User: What surface of the target does this nanobody cover?

Expert: The target is a bacterial type II toxin-antitoxin mRNA interferase toxin of the RelE/StbE family. The binder covers a strand near its N-terminus and the helices that follow, a surface of aromatic and aliphatic side chains mixed with polar ones. The structures and changes in binding discussed here all come from computation, not measurement.

User: These are the starting sequences, with the nanobody numbered sequentially along its chain.

Target: MLKLSYTSQFKRDYKRYEHNKTVVDALQEALNKLITEIPLPAKYKDHQLKGNLNNCRECHLTPDVLLLYRIQDEVLILVRIGTHSNLFN

Nanobody: QVQLVESGGGLVQPGGSLRLSCAASGFVLALHVVGWFRQDPGKEREFVAALSAKGDSTAYADSVKGRFTISRDNAKNTLYLQMNNPKPEDTAVYYCARGSSDYLTVPAEDYDYWGQGTQVTVSS

The two are predicted to dock like this:
Amino acid sequence: MLKLSYTSQFKRDYKRYEHNKTVVDALQEALNKLITEIPLPAKYKDHQLKGNLNNCRECHLTPDVLLLYRIQDEVLILVRIGTHSNLFN
Amino acid sequence: QVQLVESGGGLVQPGGSLRLSCAASGFVLALHVVGWFRQDPGKEREFVAALSAKGDSTAYADSVKGRFTISRDNAKNTLYLQMNNPKPEDTAVYYCARGSSDYLTVPAEDYDYWGQGTQVTVSS
């Protein structure tokens, strides 16, 4: 079982989605799997990021909304949530 | 839609134990302050316990300190109240609630969402 943590930026990002049932349900399913170290279902397209973010992973909570996270020292750290343009542009 | 559903209430003997559960849906528990309250018929809701969003800080009513423990399971999005050594005065309907701000808080008016409640009866 991983311990859960999150960044200040994740918490700010999350406020945009906290009333979006589809995003919140997907996030909770992802947390259930990630905390228990069960592979995410294929629909999440979970993968490691490259370059400067190679210590992070990305998955798709919806086709448009991404979760960026990392696992370090038995801690699942939620880094960002948002659209591709919000996170990378 | 935010929902909180309590379970695990029932009849318990003094000196025994009981664990209450609160299943949350529509929000991620670990991002909010959460707490337990209780209420006798005709009285105002009484604070029991609260847990910070990060889970690193707790608050307890003096009447339950050392006997009750608040905790959560982040994978199951579920809040718990472990009730050890219950007394007849602990008899009440127990409610879980979500805080409206990021700060650990006691007053009931600082909580926005409430469950339907679960009855705990401690035999005398």

Each mutant is compared with the template, the best design up to that point. The binder's Leu31, in CDR1, rests against target Tyr6, Phe10 and Tyr14, and its backbone hydrogen-bonds to Lys11. Is Leu31→Val worth pursuing?

Expert: No, it is predicted to bind worse. Valine keeps the other partners but misses Phe10. Binder Val28 gains a backbone hydrogen bond to Tyr14, while binder Ala30 loses one to Tyr6. The shorter side chain probably underfills this aromatic patch.

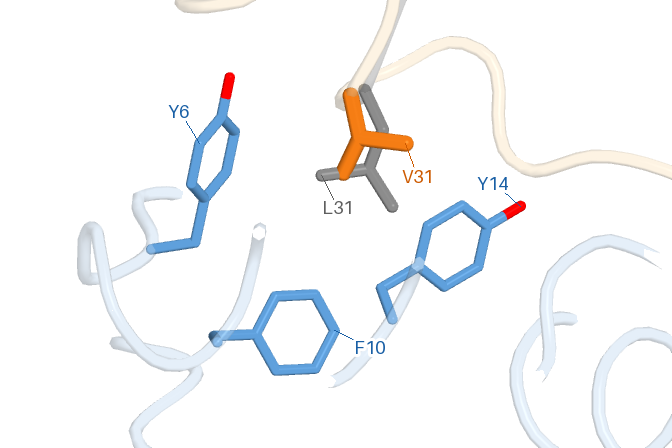
Leu31→Val beside target Tyr6, Phe10 and Tyr14, with the old side chain gray, the new one orange and target residues blue. The close-ups each come from a single predicted structure, whose polar contacts are dashed; the text goes by what most predictions agree on, which may be fewer bonds.

User: Binder Ala53, in CDR2, only grazes target Tyr6 and Lys11. Would Ala53→Asp be worth keeping?

Expert: Yes, predicted binding improves, and this mutant becomes the template. Aspartate hydrogen-bonds to Tyr6 and forms a salt bridge with Lys11, although binder Ala30 loses its bond to Tyr6. Placing a negative charge beside the lysine likely explains the gain.

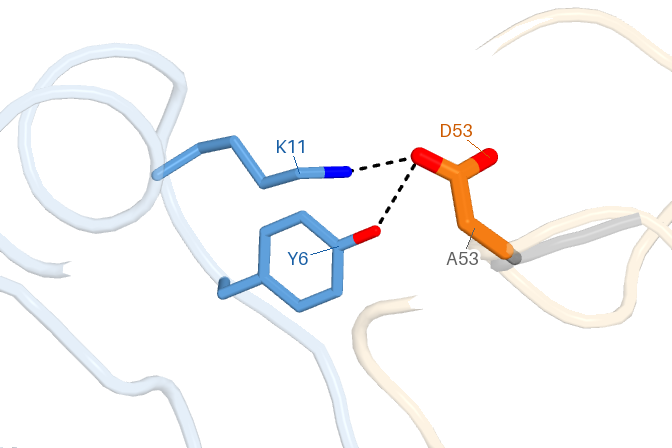
Ala53→Asp with target Tyr6 and Lys11.

User: Given those bonds to Tyr6 and Lys11, would Asp53→Tyr make the binder better?

Expert: Probably not; it looks worse in the prediction. Tyrosine lies against both target residues, and its backbone bonds to Tyr6, as binder Ala30's does again. That apparently cannot make up for the lost salt bridge.

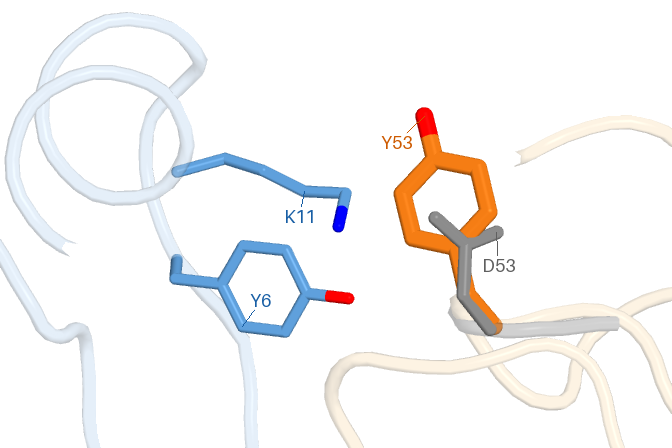
Asp53→Tyr with target Tyr6 and Lys11.

User: Next door, binder Lys54 leans on target Tyr6. Is Lys54→Arg worth pursuing?

Expert: Yes, it is predicted to bind better, so the template now carries Asp53 and Arg54. Arginine stays against Tyr6 and adds a hydrogen bond to that residue's backbone. Its flat guanidinium group, rich in hydrogen-bond donors, plausibly suits both roles.

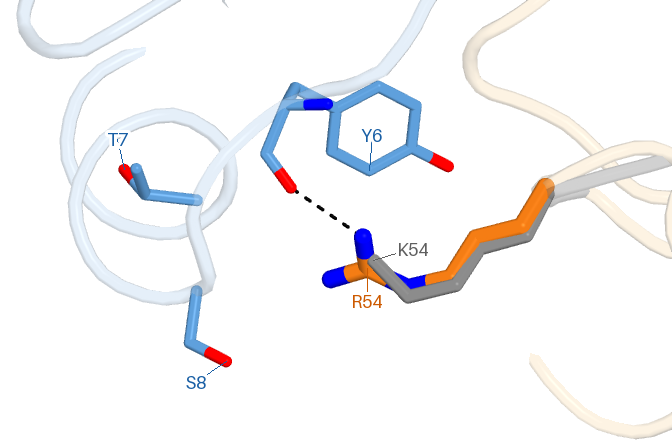
Lys54→Arg with target Tyr6, Thr7 and Ser8.

User: Binder Val106, in CDR3, has no lasting contact with the target. Would Val106→Thr be worth adopting?

Expert: Not especially; computed binding barely changes. Threonine also stays clear, so its hydroxyl has no target partner.

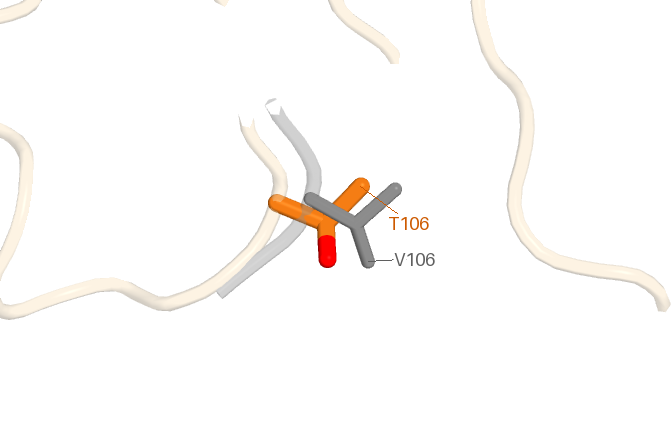
Val106→Thr, with no target residue near enough to draw.

User: Back at binder Leu31, which sits against the target's aromatic patch, would Leu31→Glu make the binder better?

Expert: Probably not; the prediction is far worse. The mutant cannot be placed reliably on the target, so its contacts are unknown. Burying a carboxylate among aromatic rings would likely be costly.

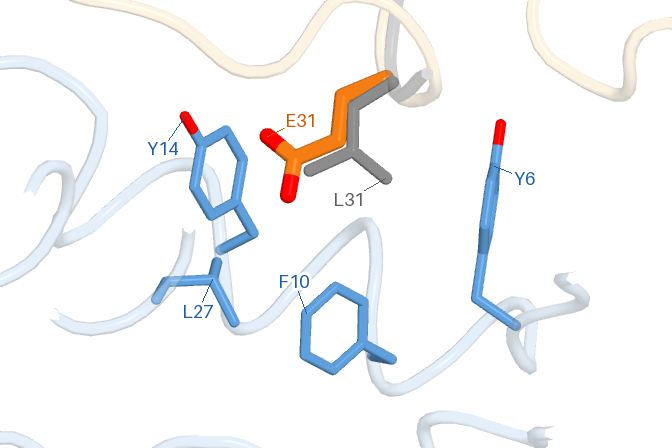
Leu31→Glu laid onto the template's pose, with target Tyr6, Phe10, Tyr14 and Leu27.

User: Binder Gly99, in CDR3, is not engaged with the target. Is Gly99→Ala worth pursuing?

Expert: Not for binding, which is predicted to stay about the same. The added methyl group finds no target contact.

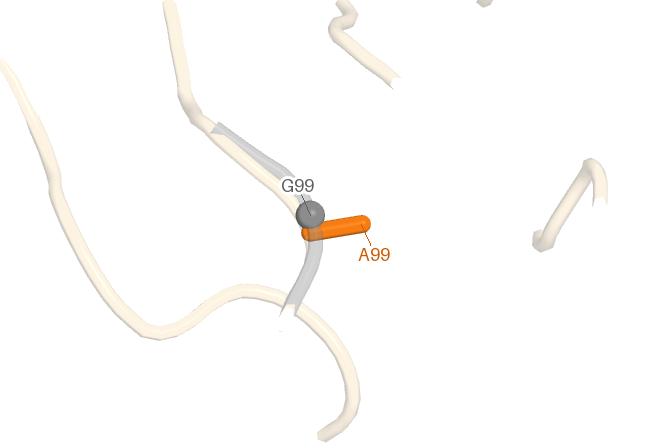
Gly99→Ala, with no target residue close by.

User: Binder Leu29 is in CDR1 but makes no persistent target contact. Would Leu29→Ile be worth keeping?

Expert: Not especially; modelled binding hardly moves. Isoleucine makes none either. Belonging to a binding loop does not necessarily put a residue in the interface.

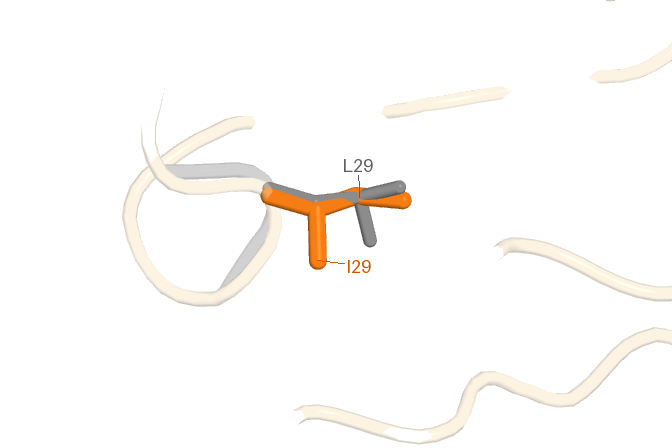
Leu29→Ile, with no target residue in drawing range.

User: Binder Asp112, in CDR3, has no regular partner on the target. Would Asp112→Ala make the binder better?

Expert: Probably not; it looks unchanged in the prediction. Alanine has no partner either, and this particular charge seems dispensable for binding.

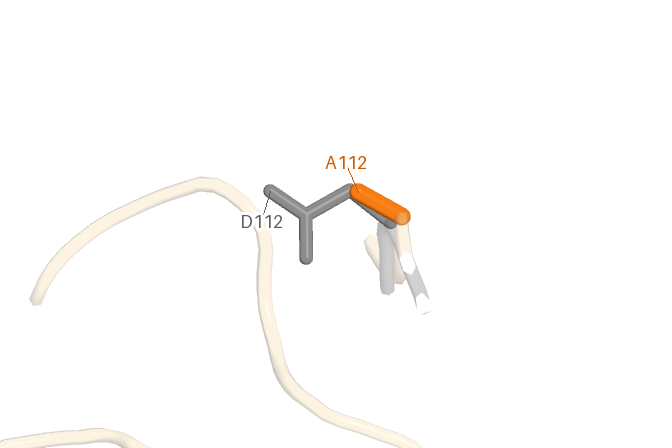
Asp112→Ala, with no target residue nearby.

User: Binder Ser57, in CDR2, does not settle against the target. Is Ser57→Lys worth pursuing?

Expert: Not for binding; the prediction is much the same. Even lysine's long side chain finds nothing to hold, so the template keeps serine.

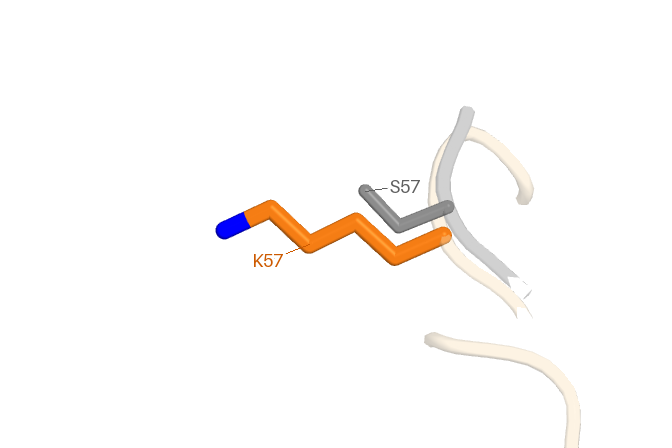
Ser57→Lys, with no target residue close enough to show.

User: Binder Leu31 touches target Tyr6, Phe10 and Tyr14. If Leu31→Thr were adopted, would it be worth keeping?

Expert: No, predicted binding declines. Threonine retains Tyr14 and the backbone bond to Lys11 but loses Tyr6 and Phe10. It is probably too short and polar for this patch.

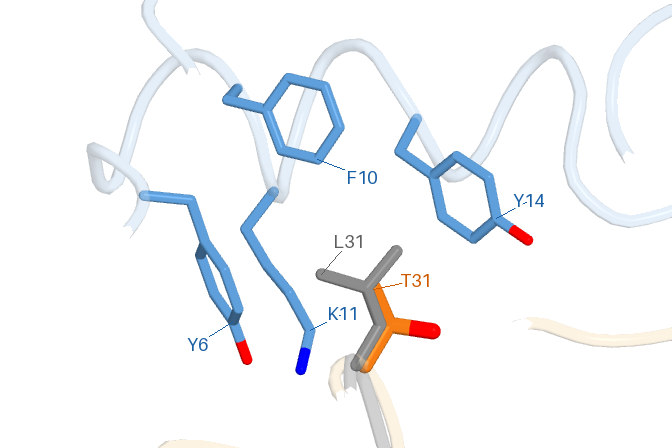
Leu31→Thr with target Tyr6, Phe10, Lys11 and Tyr14.

User: That leucine also bonds to target Lys11 through its backbone. Would Leu31→Pro make the binder better?

Expert: Probably not; it is expected to bind worse. Only the Tyr14 contact survives. Proline lacks leucine's reach and restricts the backbone, which may explain why both the packing and the hydrogen bond suffer.

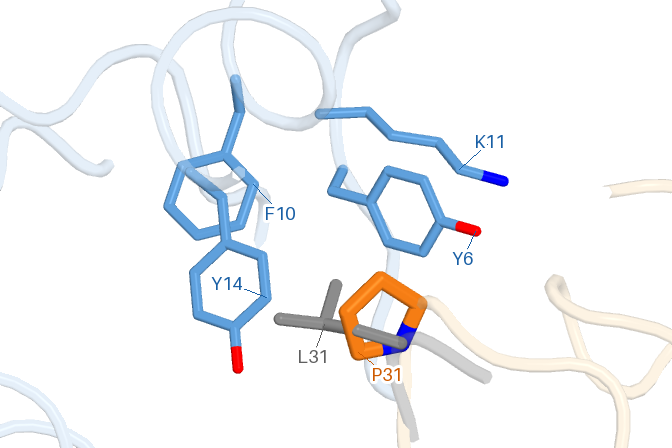
Leu31→Pro with target Tyr6, Phe10, Lys11 and Tyr14.

User: In the current template, binder Asp53 pairs with target Lys11, and its backbone bonds to Tyr6. Is Asp53→Val worth pursuing?

Expert: No, it is predicted to bind worse. Valine rests on Tyr6 but makes neither polar interaction. A nonpolar contact seems a poor trade for them.

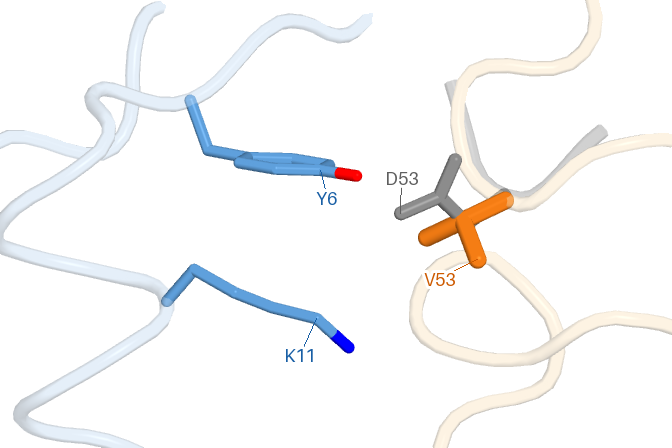
Asp53→Val with target Tyr6 and Lys11.

User: Starting from those same contacts, would Asp53→Tyr be worth adopting now that binder Arg54 is present?

Expert: No, predicted binding falls sharply. Tyrosine again lies against Tyr6 and Lys11 and keeps the backbone bond, which points to the missing salt bridge. The contacts do not explain why the drop is larger on this template.

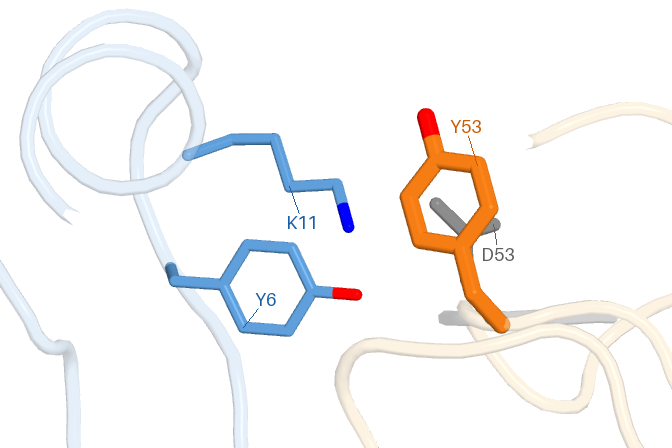
Asp53→Tyr in the Arg54 template, with target Tyr6 and Lys11.

User: Binder Arg54 lies against target Tyr6 and bonds to its backbone. Would Arg54→Tyr make the binder better?

Expert: Probably not; it looks far worse in the prediction. Tyrosine keeps both interactions and adds contact with target Ser5, but binder Asp53 loses its backbone bond to Tyr6. The rigid ring may displace the loop, though the contacts hardly account for so large a drop.

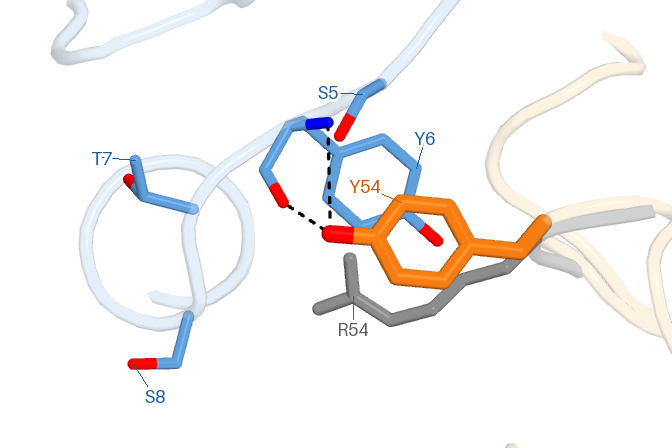
Arg54→Tyr with target Ser5, Tyr6, Thr7 and Ser8.

User: With the same arginine contacts to target Tyr6 as the starting point, is Arg54→Ile worth pursuing?

Expert: No, it is expected to bind worse. Isoleucine touches target Leu4 and Tyr6, but the bond to Tyr6's backbone goes, as does binder Asp53's bond to that residue. Hydrophobic contact alone appears insufficient here.

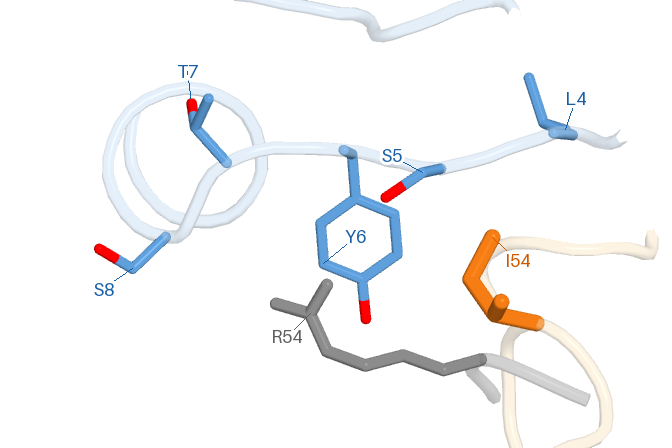
Arg54→Ile with target Leu4, Ser5, Tyr6, Thr7 and Ser8.

User: Binder Ala30, in CDR1, now just brushes target Leu4 and Tyr6. Would Ala30→Leu be worth keeping?

Expert: No, predicted binding declines steeply. Leucine meets Leu4, but binder Arg54 loses its bond to Tyr6's backbone, and binder Ala75 loses contact with target Ile35. The extra bulk probably wedges the surfaces apart.

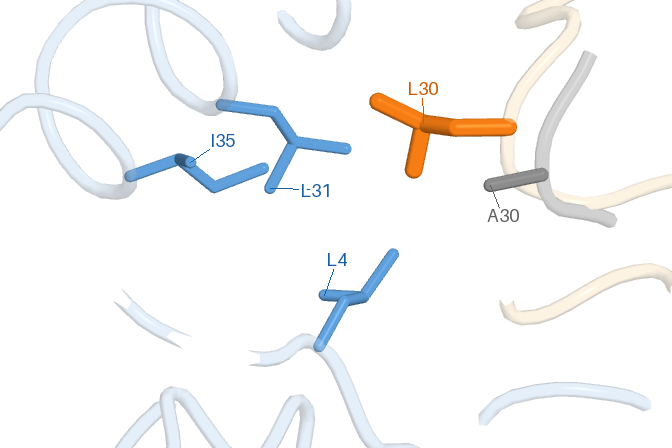
Ala30→Leu with target Leu4, Leu31 and Ile35.

User: Binder Arg54 holds target Tyr6 through packing and a hydrogen bond. Would Arg54→Glu make the binder better?

Expert: Probably not; modelled binding is worse. Glutamate scarcely reaches Tyr6. It is shorter and cannot donate a hydrogen bond from its charged side chain, which likely explains the loss.

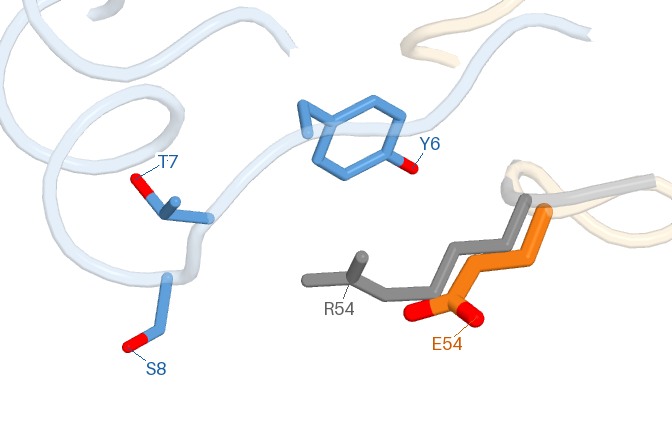
Arg54→Glu with target Tyr6, Thr7 and Ser8.

User: Which design comes out best overall?

Expert: The one carrying Ala53→Asp and Lys54→Arg. It is predicted to bind far better than the starting nanobody, and its interface is modelled with confidence.

Final sequence: QVQLVESGGGLVQPGGSLRLSCAASGFVLALHVVGWFRQDPGKEREFVAALSDRGDSTAYADSVKGRFTISRDNAKNTLYLQMNNPKPEDTAVYYCARGSSDYLTVPAEDYDYWGQGTQVTVSS

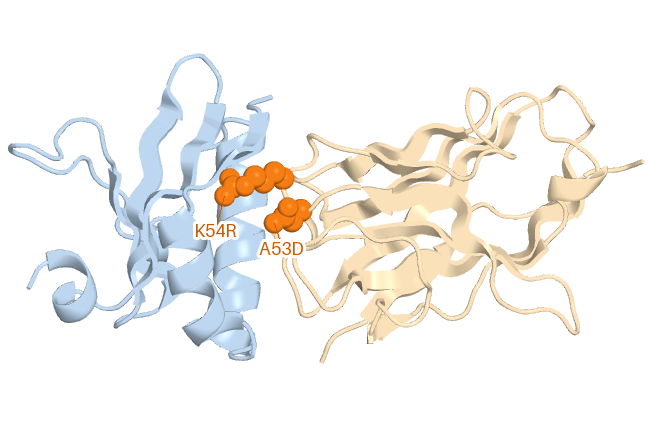
The final complex, with the target pale blue, the binder pale orange and the side chains that differ from the start as orange spheres.

User: What does this target want from a binder?

Expert: The predictions favor an interface centered on target Tyr6 and Lys11. At binder position 31, they favor leucine, a nonpolar side chain long enough to span Tyr6, Phe10 and Tyr14. At 53, they favor aspartate, whose charge pairs with Lys11. At 54, they favor arginine, which lies against Tyr6 and bonds to its backbone.

Other contacts support these, though no replacement tests them directly. Binder Asp102 also pairs with target Lys11, and binder Val28 touches target Leu27. In the framework, Asn74 meets target Leu4, Asn77 meets target Gln28, and Ala75 touches target Ile35 while its backbone bonds to target Asn32.

The predictions argue against shorter or polar residues at binder position 31, especially glutamate, against losing the charge at 53, against aromatic, branched or acidic replacements at 54, and against bulk at 30. The replacements at 29, 57, 99, 106 and 112 make no lasting target contact and offer no predicted gain.